A glutamate stands out on a helical patch otherwise rich in alanine and leucine, the site that a nanobody is modelled to occupy on 5-carboxymethyl-2-hydroxymuconate isomerase from Brevundimonas. Nothing here is measured: structures and binding effects alike are computational predictions.

Target sequence: MPQITLEHSPHFDGTDWRALALEIHQLCVDVVGATTQACKTRIVRCDDLIIADGDPAQAMVHCDLRILTGRTQEQKTALGEAVQAALLAGVKPYDGPAQISVEIGALDKDNYRKVTLGG

Starting nanobody: EVQLLESGGGEVQPGGSLRLSCAASGFIVSKTQMSWYRQAPGKQREWVSTIIRNGLPFYAESVKGRFTISRDNAKNTLYLQMSSLRAEDTAVYYCAAAVEIGGFNDTLVYWGQGTLVTVKP

A model of the two together, with the target as the first chain:
Amino acid sequence: MPQITLEHSPHFDGTDWRALALEIHQLCVDVVGATTQACKTRIVRCDDLIIADGDPAQAMVHCDLRILTGRTQEQKTALGEAVQAALLAGVKPYDGPAQISVEIGALDKDNYRKVTLGG
Amino acid sequence: EVQLLESGGGEVQPGGSLRLSCAASGFIVSKTQMSWYRQAPGKQREWVSTIIRNGLPFYAESVKGRFTISRDNAKNTLYLQMSSLRAEDTAVYYCAAAVEIGGFNDTLVYWGQGTLVTVKP
């Protein structure tokens, strides 16, 4: 049940975030065996963002991607690397300093709850 | 100390093939996420392909089935085999490496100088 948050600085406003999110959903399917229906991405534009020494030219994207427990460390490492590659490829080009990071975290399957409505 | 040196560019007819090379020093290619990008005149940089540490390759839709990314661990070299070349493939091709700069999966992206590929009209 991938829960995905993409936080980004305004420098990346021109990015096709919907297409990039769908690509990341497909990586979850291909790399760790998720289902497309289970993937959810929220995109958060960060208006007030302070990086390092505060120079406003500094840009960032961060992906927090949480998946149910039970995957191997090798699977999680490959997913993190694939998602980082997709972000590098898919964000709007920017000539200034930027940091792009990904963390693969866990949804504890014993504490995770979901219900589907209308379906 | 990190260096990336691209070679193999040149002029080619439509439908032709080229192999680009990126000789690396200062890091180990087989342990590094490596990518190819390209930039056509007057256009923004465009991602072409990436190979991640475990060897899994990824491609832009525009090159899928025509280009193959690979590496030679003994020569510490990244390759891009290009086939069925088209006029829209004309660009300067850049090698890029996400090289570890400390612990905790922190990296810095290094770029080569580029190699020109021209596909004649």
């Amino acid at each position: 049940m991938p829960q995905i948050t993409l936080e980004h600085s305004p420098h990346f406003d021109g990015t096709d975030w919907r297409a990039l999110a769908l690509e990341i959903h497909q990586l979850c399917v291909d790399v760790v065996g998720a289902t497309t229906q289970a993937c959810k991405t929220r995109i958060v534009r960060c208006d007030d963002l302070i990086i390092a020494d505060g120079d406003p030219a500094q840009a960032m994207v961060h992906c927090d991607l949480r998946i149910l427990t039970g995957r191997t460390q090798e699977q999680k490492t490959a997913l993190g690397e694939a998602v980082q590659a997709a972000l590098l490829a898919g964000v709007k080009p920017y000539d200034g300093p930027a940091q792009i990071s990904v963390e693969i975290g866990a949804l504890d399957k014993d504490n995770y709850r979901k219900v589907t409505l209308g379906g | 100390e990190v260096q990336l040196l691209e070679s193999g560019g040149g002029e080619v007819q439509p439908g032709g093939s080229l192999r680009l090379s990126c000789a690396a020093s200062g890091f180990i290619v087989s342990k590094t996420q490596m990518s190819w990008y390209r930039q056509a005149p007057g256009k923004q940089r465009e991602w072409v392909s990436t190979i991640i540490r475990n060897g899994l390759p990824f491609y832009a839709e525009s090159v899928k089935g025509r280009f193959t990314i690979s590496r030679d661990n003994a020569k510490n070299t990244l390759y891009l085999q290009m086939s069925s070349l088209r006029a829209e493939d004309t660009a300067v091709y850049y090698c890029a490496a996400a090289v570890e700069i400390g612990g905790f999966n922190d990296t810095l992206v290094y770029w080569g100088q580029g190699t020109l590929v021209t596909v004649k009209p």

With each chain numbered sequentially, that glutamate is target Glu81, and it starts in a salt bridge with binder Arg53. Also in CDR2, Thr50 touches target Ala85, Ile52 meets Ala78 and Glu81, and Phe58 covers Leu27 and Ala82. Gln33 in CDR1 rests on target Ala85, while framework Gln44 and Trp47 reach Pro93 and Ala89. Each mutant edits the incumbent, the best nanobody so far.

Problem: What does F58R+V109L do to the starting design?

Solution: Predicted affinity is higher, and the mutant becomes the incumbent. Arg58 trades the phenylalanine's contacts for a salt bridge to target Glu23 and packing against Ala86. In CDR3, Leu109 reaches target Leu88, where the shorter valine had no steady contact. Either gain might outweigh the losses at binder positions 50, 52 and 53.

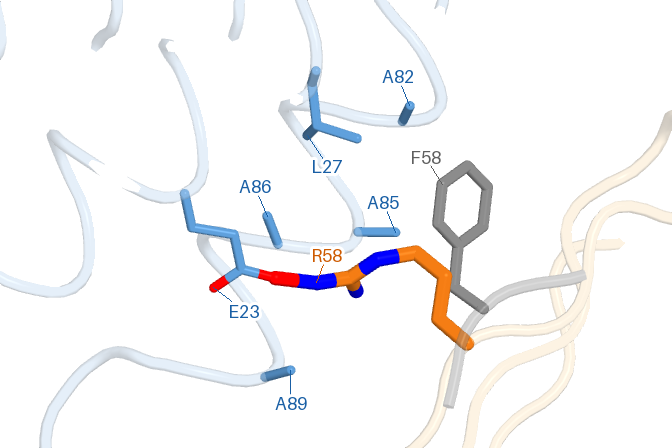
F58R is shown near target Glu23, Leu27 and Ala86, with the old side chain gray, the new one orange and target residues blue. Dashes in these pictures mark polar contacts in a single prediction; the discussion ignores those that don't recur across predictions.

Problem: How does L109K fare?

Solution: It underperforms badly in silico and is dropped. No reliable pose emerges, but a charged lysine is plausibly a poor substitute for leucine against nonpolar target Leu88.

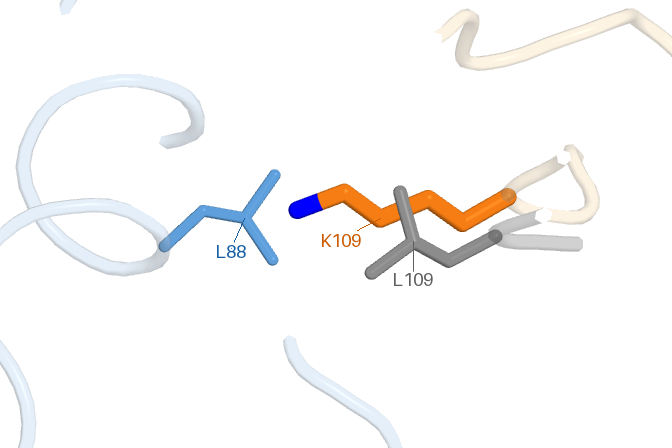
L109K is shown beside target Leu88.

Problem: What follows from R53H+R58L?

Solution: Predicted affinity is lower, so the incumbent stays. The edits remove the arginines that pair with target Glu81 and Glu23, although the modelled complex is too uncertain to show what replaces those bridges.

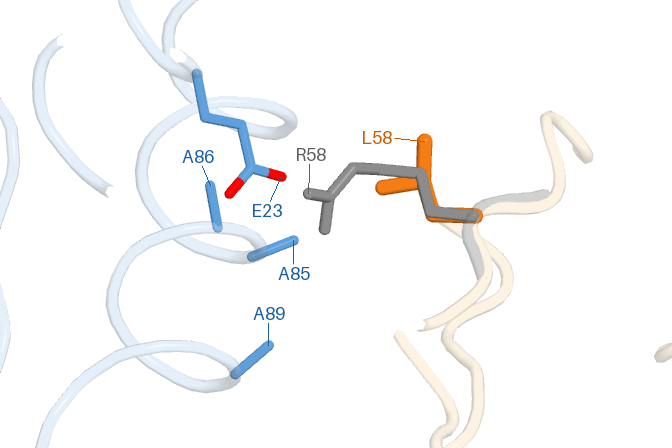
R58L is overlaid on the incumbent's pose near target Glu23 and Ala86.

Problem: What about I52L+R58L?

Solution: The pair is predicted to be tolerated, without displacing the incumbent. Leu52 touches target Ala82 just as isoleucine does, while Leu58 gives up the Glu23 bridge and only grazes Ala85. That bridge appears dispensable, which casts suspicion on R53H in the previous mutant.

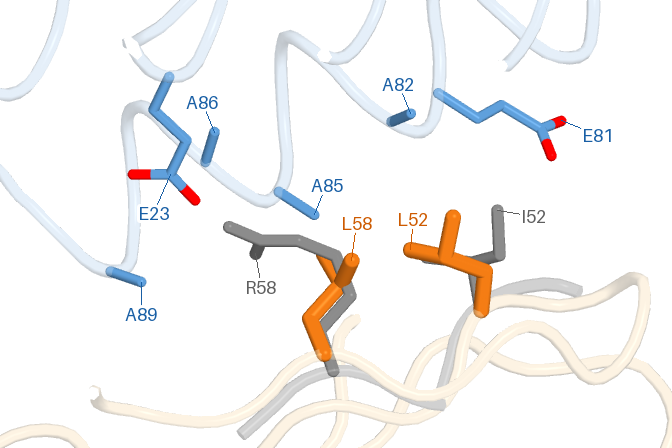
I52L+R58L is shown with target Glu23, Ala82 and Ala85.

Problem: How does I52L+R53E compare?

Solution: It is predicted to be severely damaging and is discarded. There is no trustworthy pose to inspect, but Glu53 would put a negative charge beside target Glu81. Repulsion is a reasonable inference, since I52L also appears in a tolerated pair.

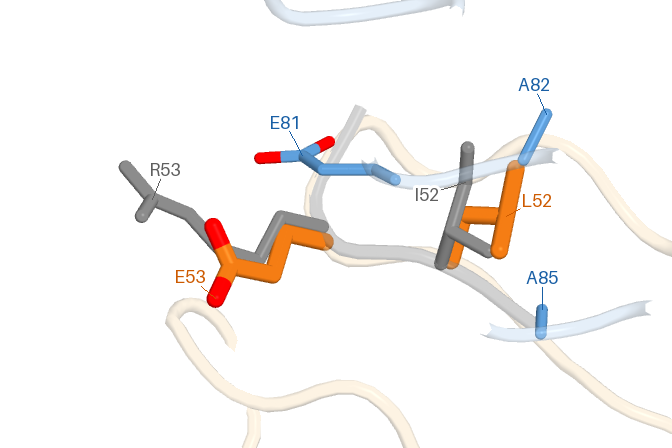
I52L+R53E is shown with target Glu81 and Ala82.

Problem: What happens with Q33W?

Solution: The mutant outperforms the incumbent by a wide margin in silico and takes its place. Where glutamine touched only target Ala85, tryptophan spans Glu81, Ala85 and Leu88 and hydrogen-bonds to Gln84. These residues lie on successive helical turns, and the small alanine probably leaves room for a broad ring between its larger neighbours. Binder Gln44 also regains target Pro93, and Arg53 reaches Thr77.

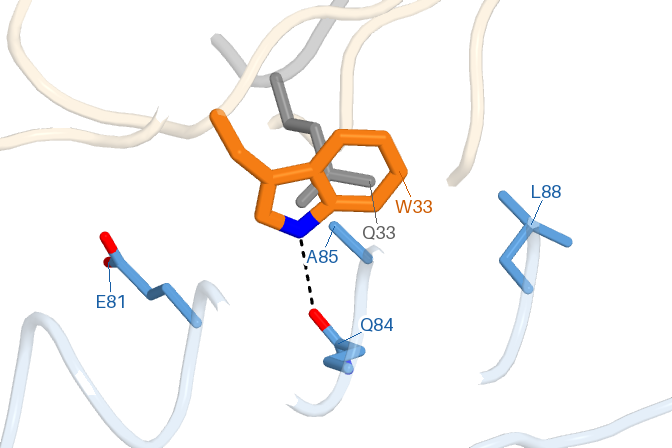
Q33W is shown against target Glu81, Gln84, Ala85 and Leu88.

Problem: What is the effect of W33I?

Solution: Predicted affinity is much lower, and Trp33 stays. The short, branched isoleucine keeps only the contact with target Glu81. Binder Ile52 and Arg53 add contacts to that glutamate, apparently without making up the difference.

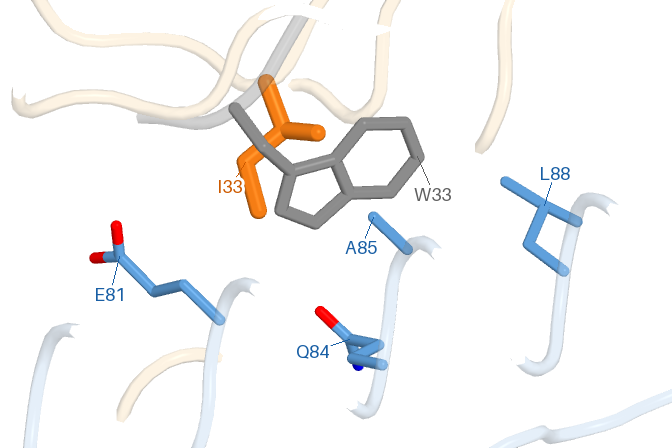
W33I is shown against target Glu81, Gln84, Ala85 and Leu88.

Problem: How does W33M perform?

Solution: It underperforms heavily in silico and is set aside. Methionine is long and flexible, yet it retains only target Ala85 and loses the Gln84 hydrogen bond. Hydrophobic character alone seems insufficient here.

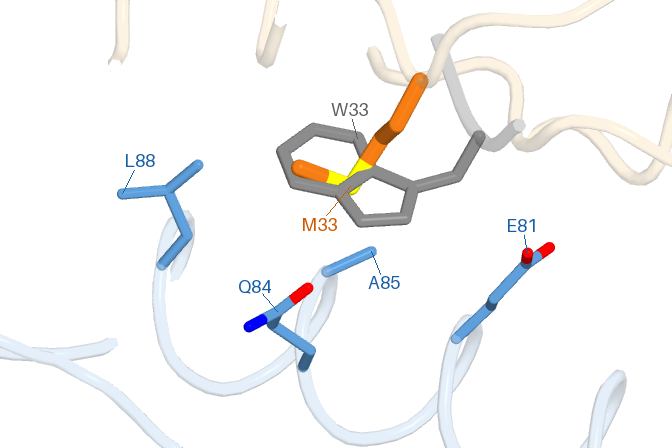
W33M appears with target Glu81, Gln84, Ala85 and Leu88.

Problem: What comes of W33I+R53Y?

Solution: The combination is predicted to be very damaging, leaving the incumbent in place. Ile33 merely brushes the helix, and Tyr53 rests against target Glu81 without a salt bridge. Because W33I is so costly alone, the tyrosine's share is unclear.

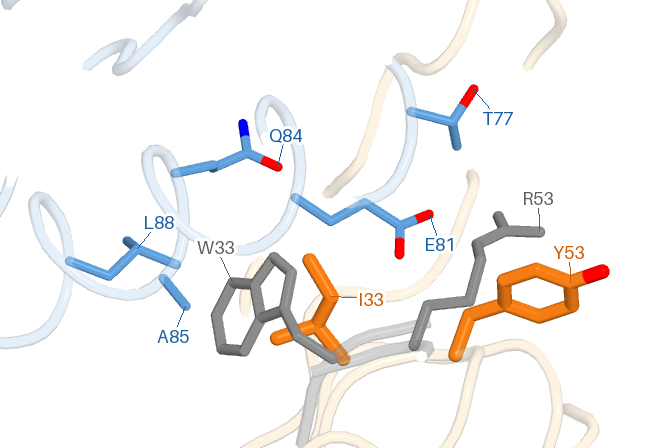
W33I+R53Y appears with target Thr77, Glu81, Gln84 and Ala85.

Problem: Where does W33H+L109I rank?

Solution: Its predicted affinity is far lower, and neither edit is kept. Histidine offers a smaller ring, and isoleucine reshapes the side chain that meets target Leu88. Either could loosen the packing, but no dependable pose is available to check.

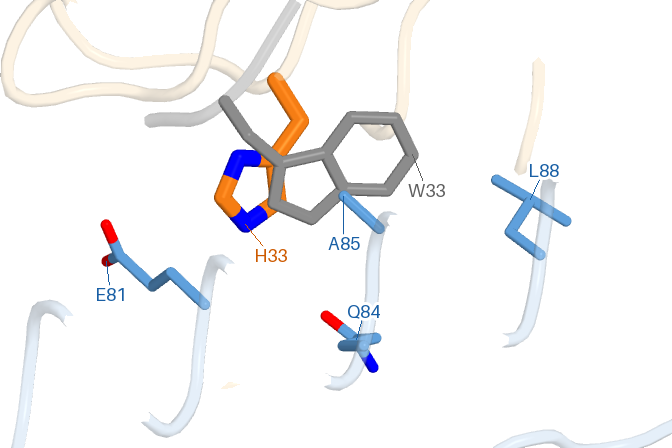
W33H appears with target Glu81, Gln84, Ala85 and Leu88.

Problem: What does W33R do?

Solution: It is predicted to be strongly damaging and is rejected. Arg33 still hydrogen-bonds to target Gln84 and lies against Gln84 and Ala85, but it loses Glu81 and Leu88. The hydrogen bond therefore seems inadequate without the ring's wide coverage.

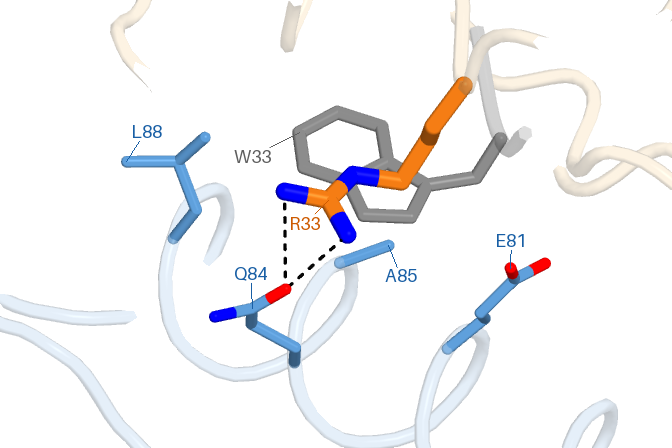
W33R is drawn with target Glu81, Gln84, Ala85 and Leu88.

Problem: How does T50L+L109F turn out?

Solution: It greatly underperforms the incumbent in silico and goes no further. Leu50 settles on target Ala85, which threonine hardly reaches, and Phe109 still meets Leu88. Meanwhile, binder Arg58 loses target Glu23 and Arg53 loses Thr77. Added bulk may disturb the fit, though the contacts do not clearly explain so large a drop.

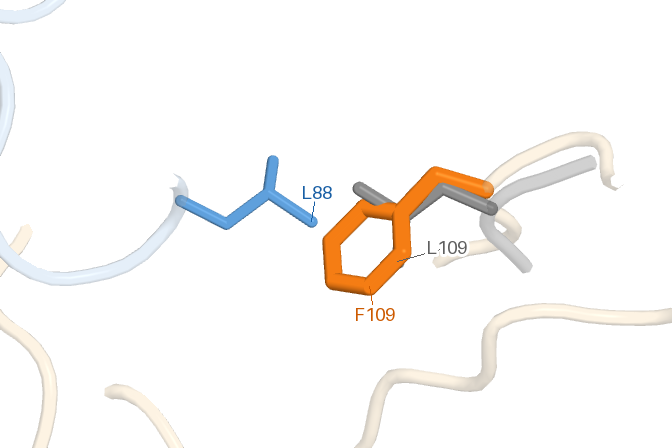
L109F is drawn beside target Leu88.

Problem: What results from W33P+R58M?

Solution: Predicted affinity is lower, and the incumbent holds. Pro33 keeps just a glancing contact with target Glu81, and the nanobody shifts. Met58 gives up the Glu23 bridge but spreads across target Leu27, Ala82, Ala85 and Ala86, a nonpolar patch that may partly repay the loss of tryptophan.

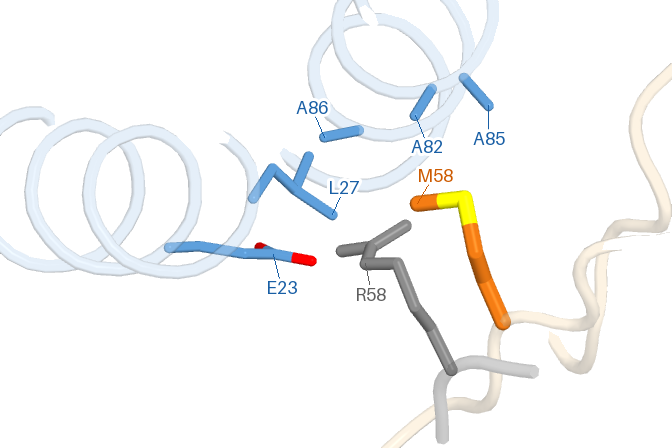
R58M is drawn with target Glu23, Leu27, Ala82, Ala85 and Ala86.

Problem: How does T32P+R53S fare?

Solution: The pair is predicted to be advantageous, and both edits carry forward. Ser53 replaces the arginine's salt bridge and Thr77 contact with hydrogen bonding to target Glu81, including a backbone bond, while binder Ile52 gains target Ala78 and Glu81. The smaller residue may let CDR2 sit closer. In CDR1, Pro32 loses threonine's faint touch on Glu81, so any contribution from it is probably indirect.

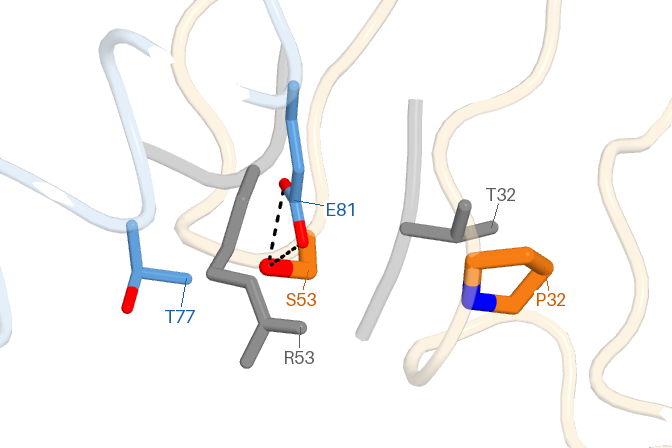
T32P+R53S is shown near target Thr77 and Glu81.

Problem: What is the effect of W33L+R58M?

Solution: This mutant underperforms in silico and is not retained. Leu33 keeps packing with target Gln84, Ala85 and Leu88 but loses Glu81 and the hydrogen bond. Binder Tyr37 and Leu109 also let go of target Ala89 and Leu88. Met58 again covers the nonpolar patch, where arginine now touches only Leu27, and may soften the loss.

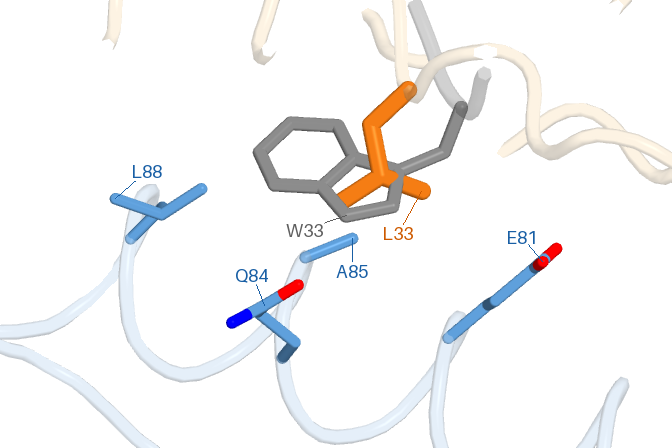
W33L is shown against target Glu81, Gln84, Ala85 and Leu88.

Problem: What happens with S53R?

Solution: Predicted affinity is lower, so Ser53 stays. Arginine restores the salt bridge to target Glu81 and keeps the backbone bond, but serine's other hydrogen bond goes. With Pro32 unchanged, this isolates a preference for serine, perhaps because an exposed salt bridge barely repays the cost of ordering a long side chain.

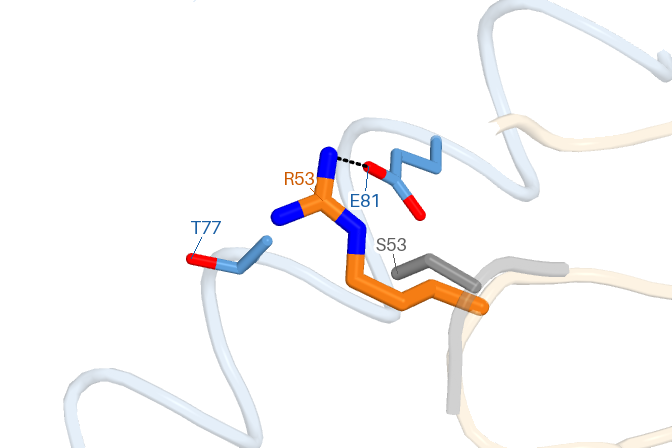
S53R is shown near target Thr77 and Glu81.

The best design overall is T32P+Q33W+R53S+F58R+V109L, with a confidently modelled interface and far higher predicted affinity than the start.

Final nanobody: EVQLLESGGGEVQPGGSLRLSCAASGFIVSKPWMSWYRQAPGKQREWVSTIISNGLPRYAESVKGRFTISRDNAKNTLYLQMSSLRAEDTAVYYCAAAVEIGGFNDTLLYWGQGTLVTVKP

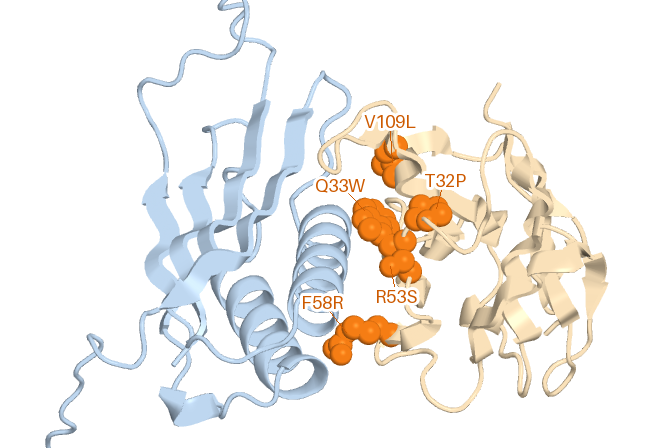
The whole final complex shows the target in pale blue and the binder in pale orange, with side chains that differ from the start as orange spheres.

Above all, the predictions favor tryptophan at binder position 33, lying along the target helix from Glu81 to Leu88 and hydrogen-bonding to Gln84. At position 53 they favor a small hydrogen-bonding serine for target Glu81, at least alongside Pro32. Around this core, aliphatic Ile52 covers target Ala78, Glu81 and Ala82, Leu109 meets target Leu88, and the framework aromatics Tyr37 and Trp47 hold target Ala89. Position 58 looks more permissive: its arginine ends up against target Leu27, with no apparent need for a salt bridge.

The predictions argue against replacing Trp33 or placing lysine at 109. Less certainly, because the edits come in pairs, they also discourage a negative charge at 53 and added bulk at 50 and 109 together.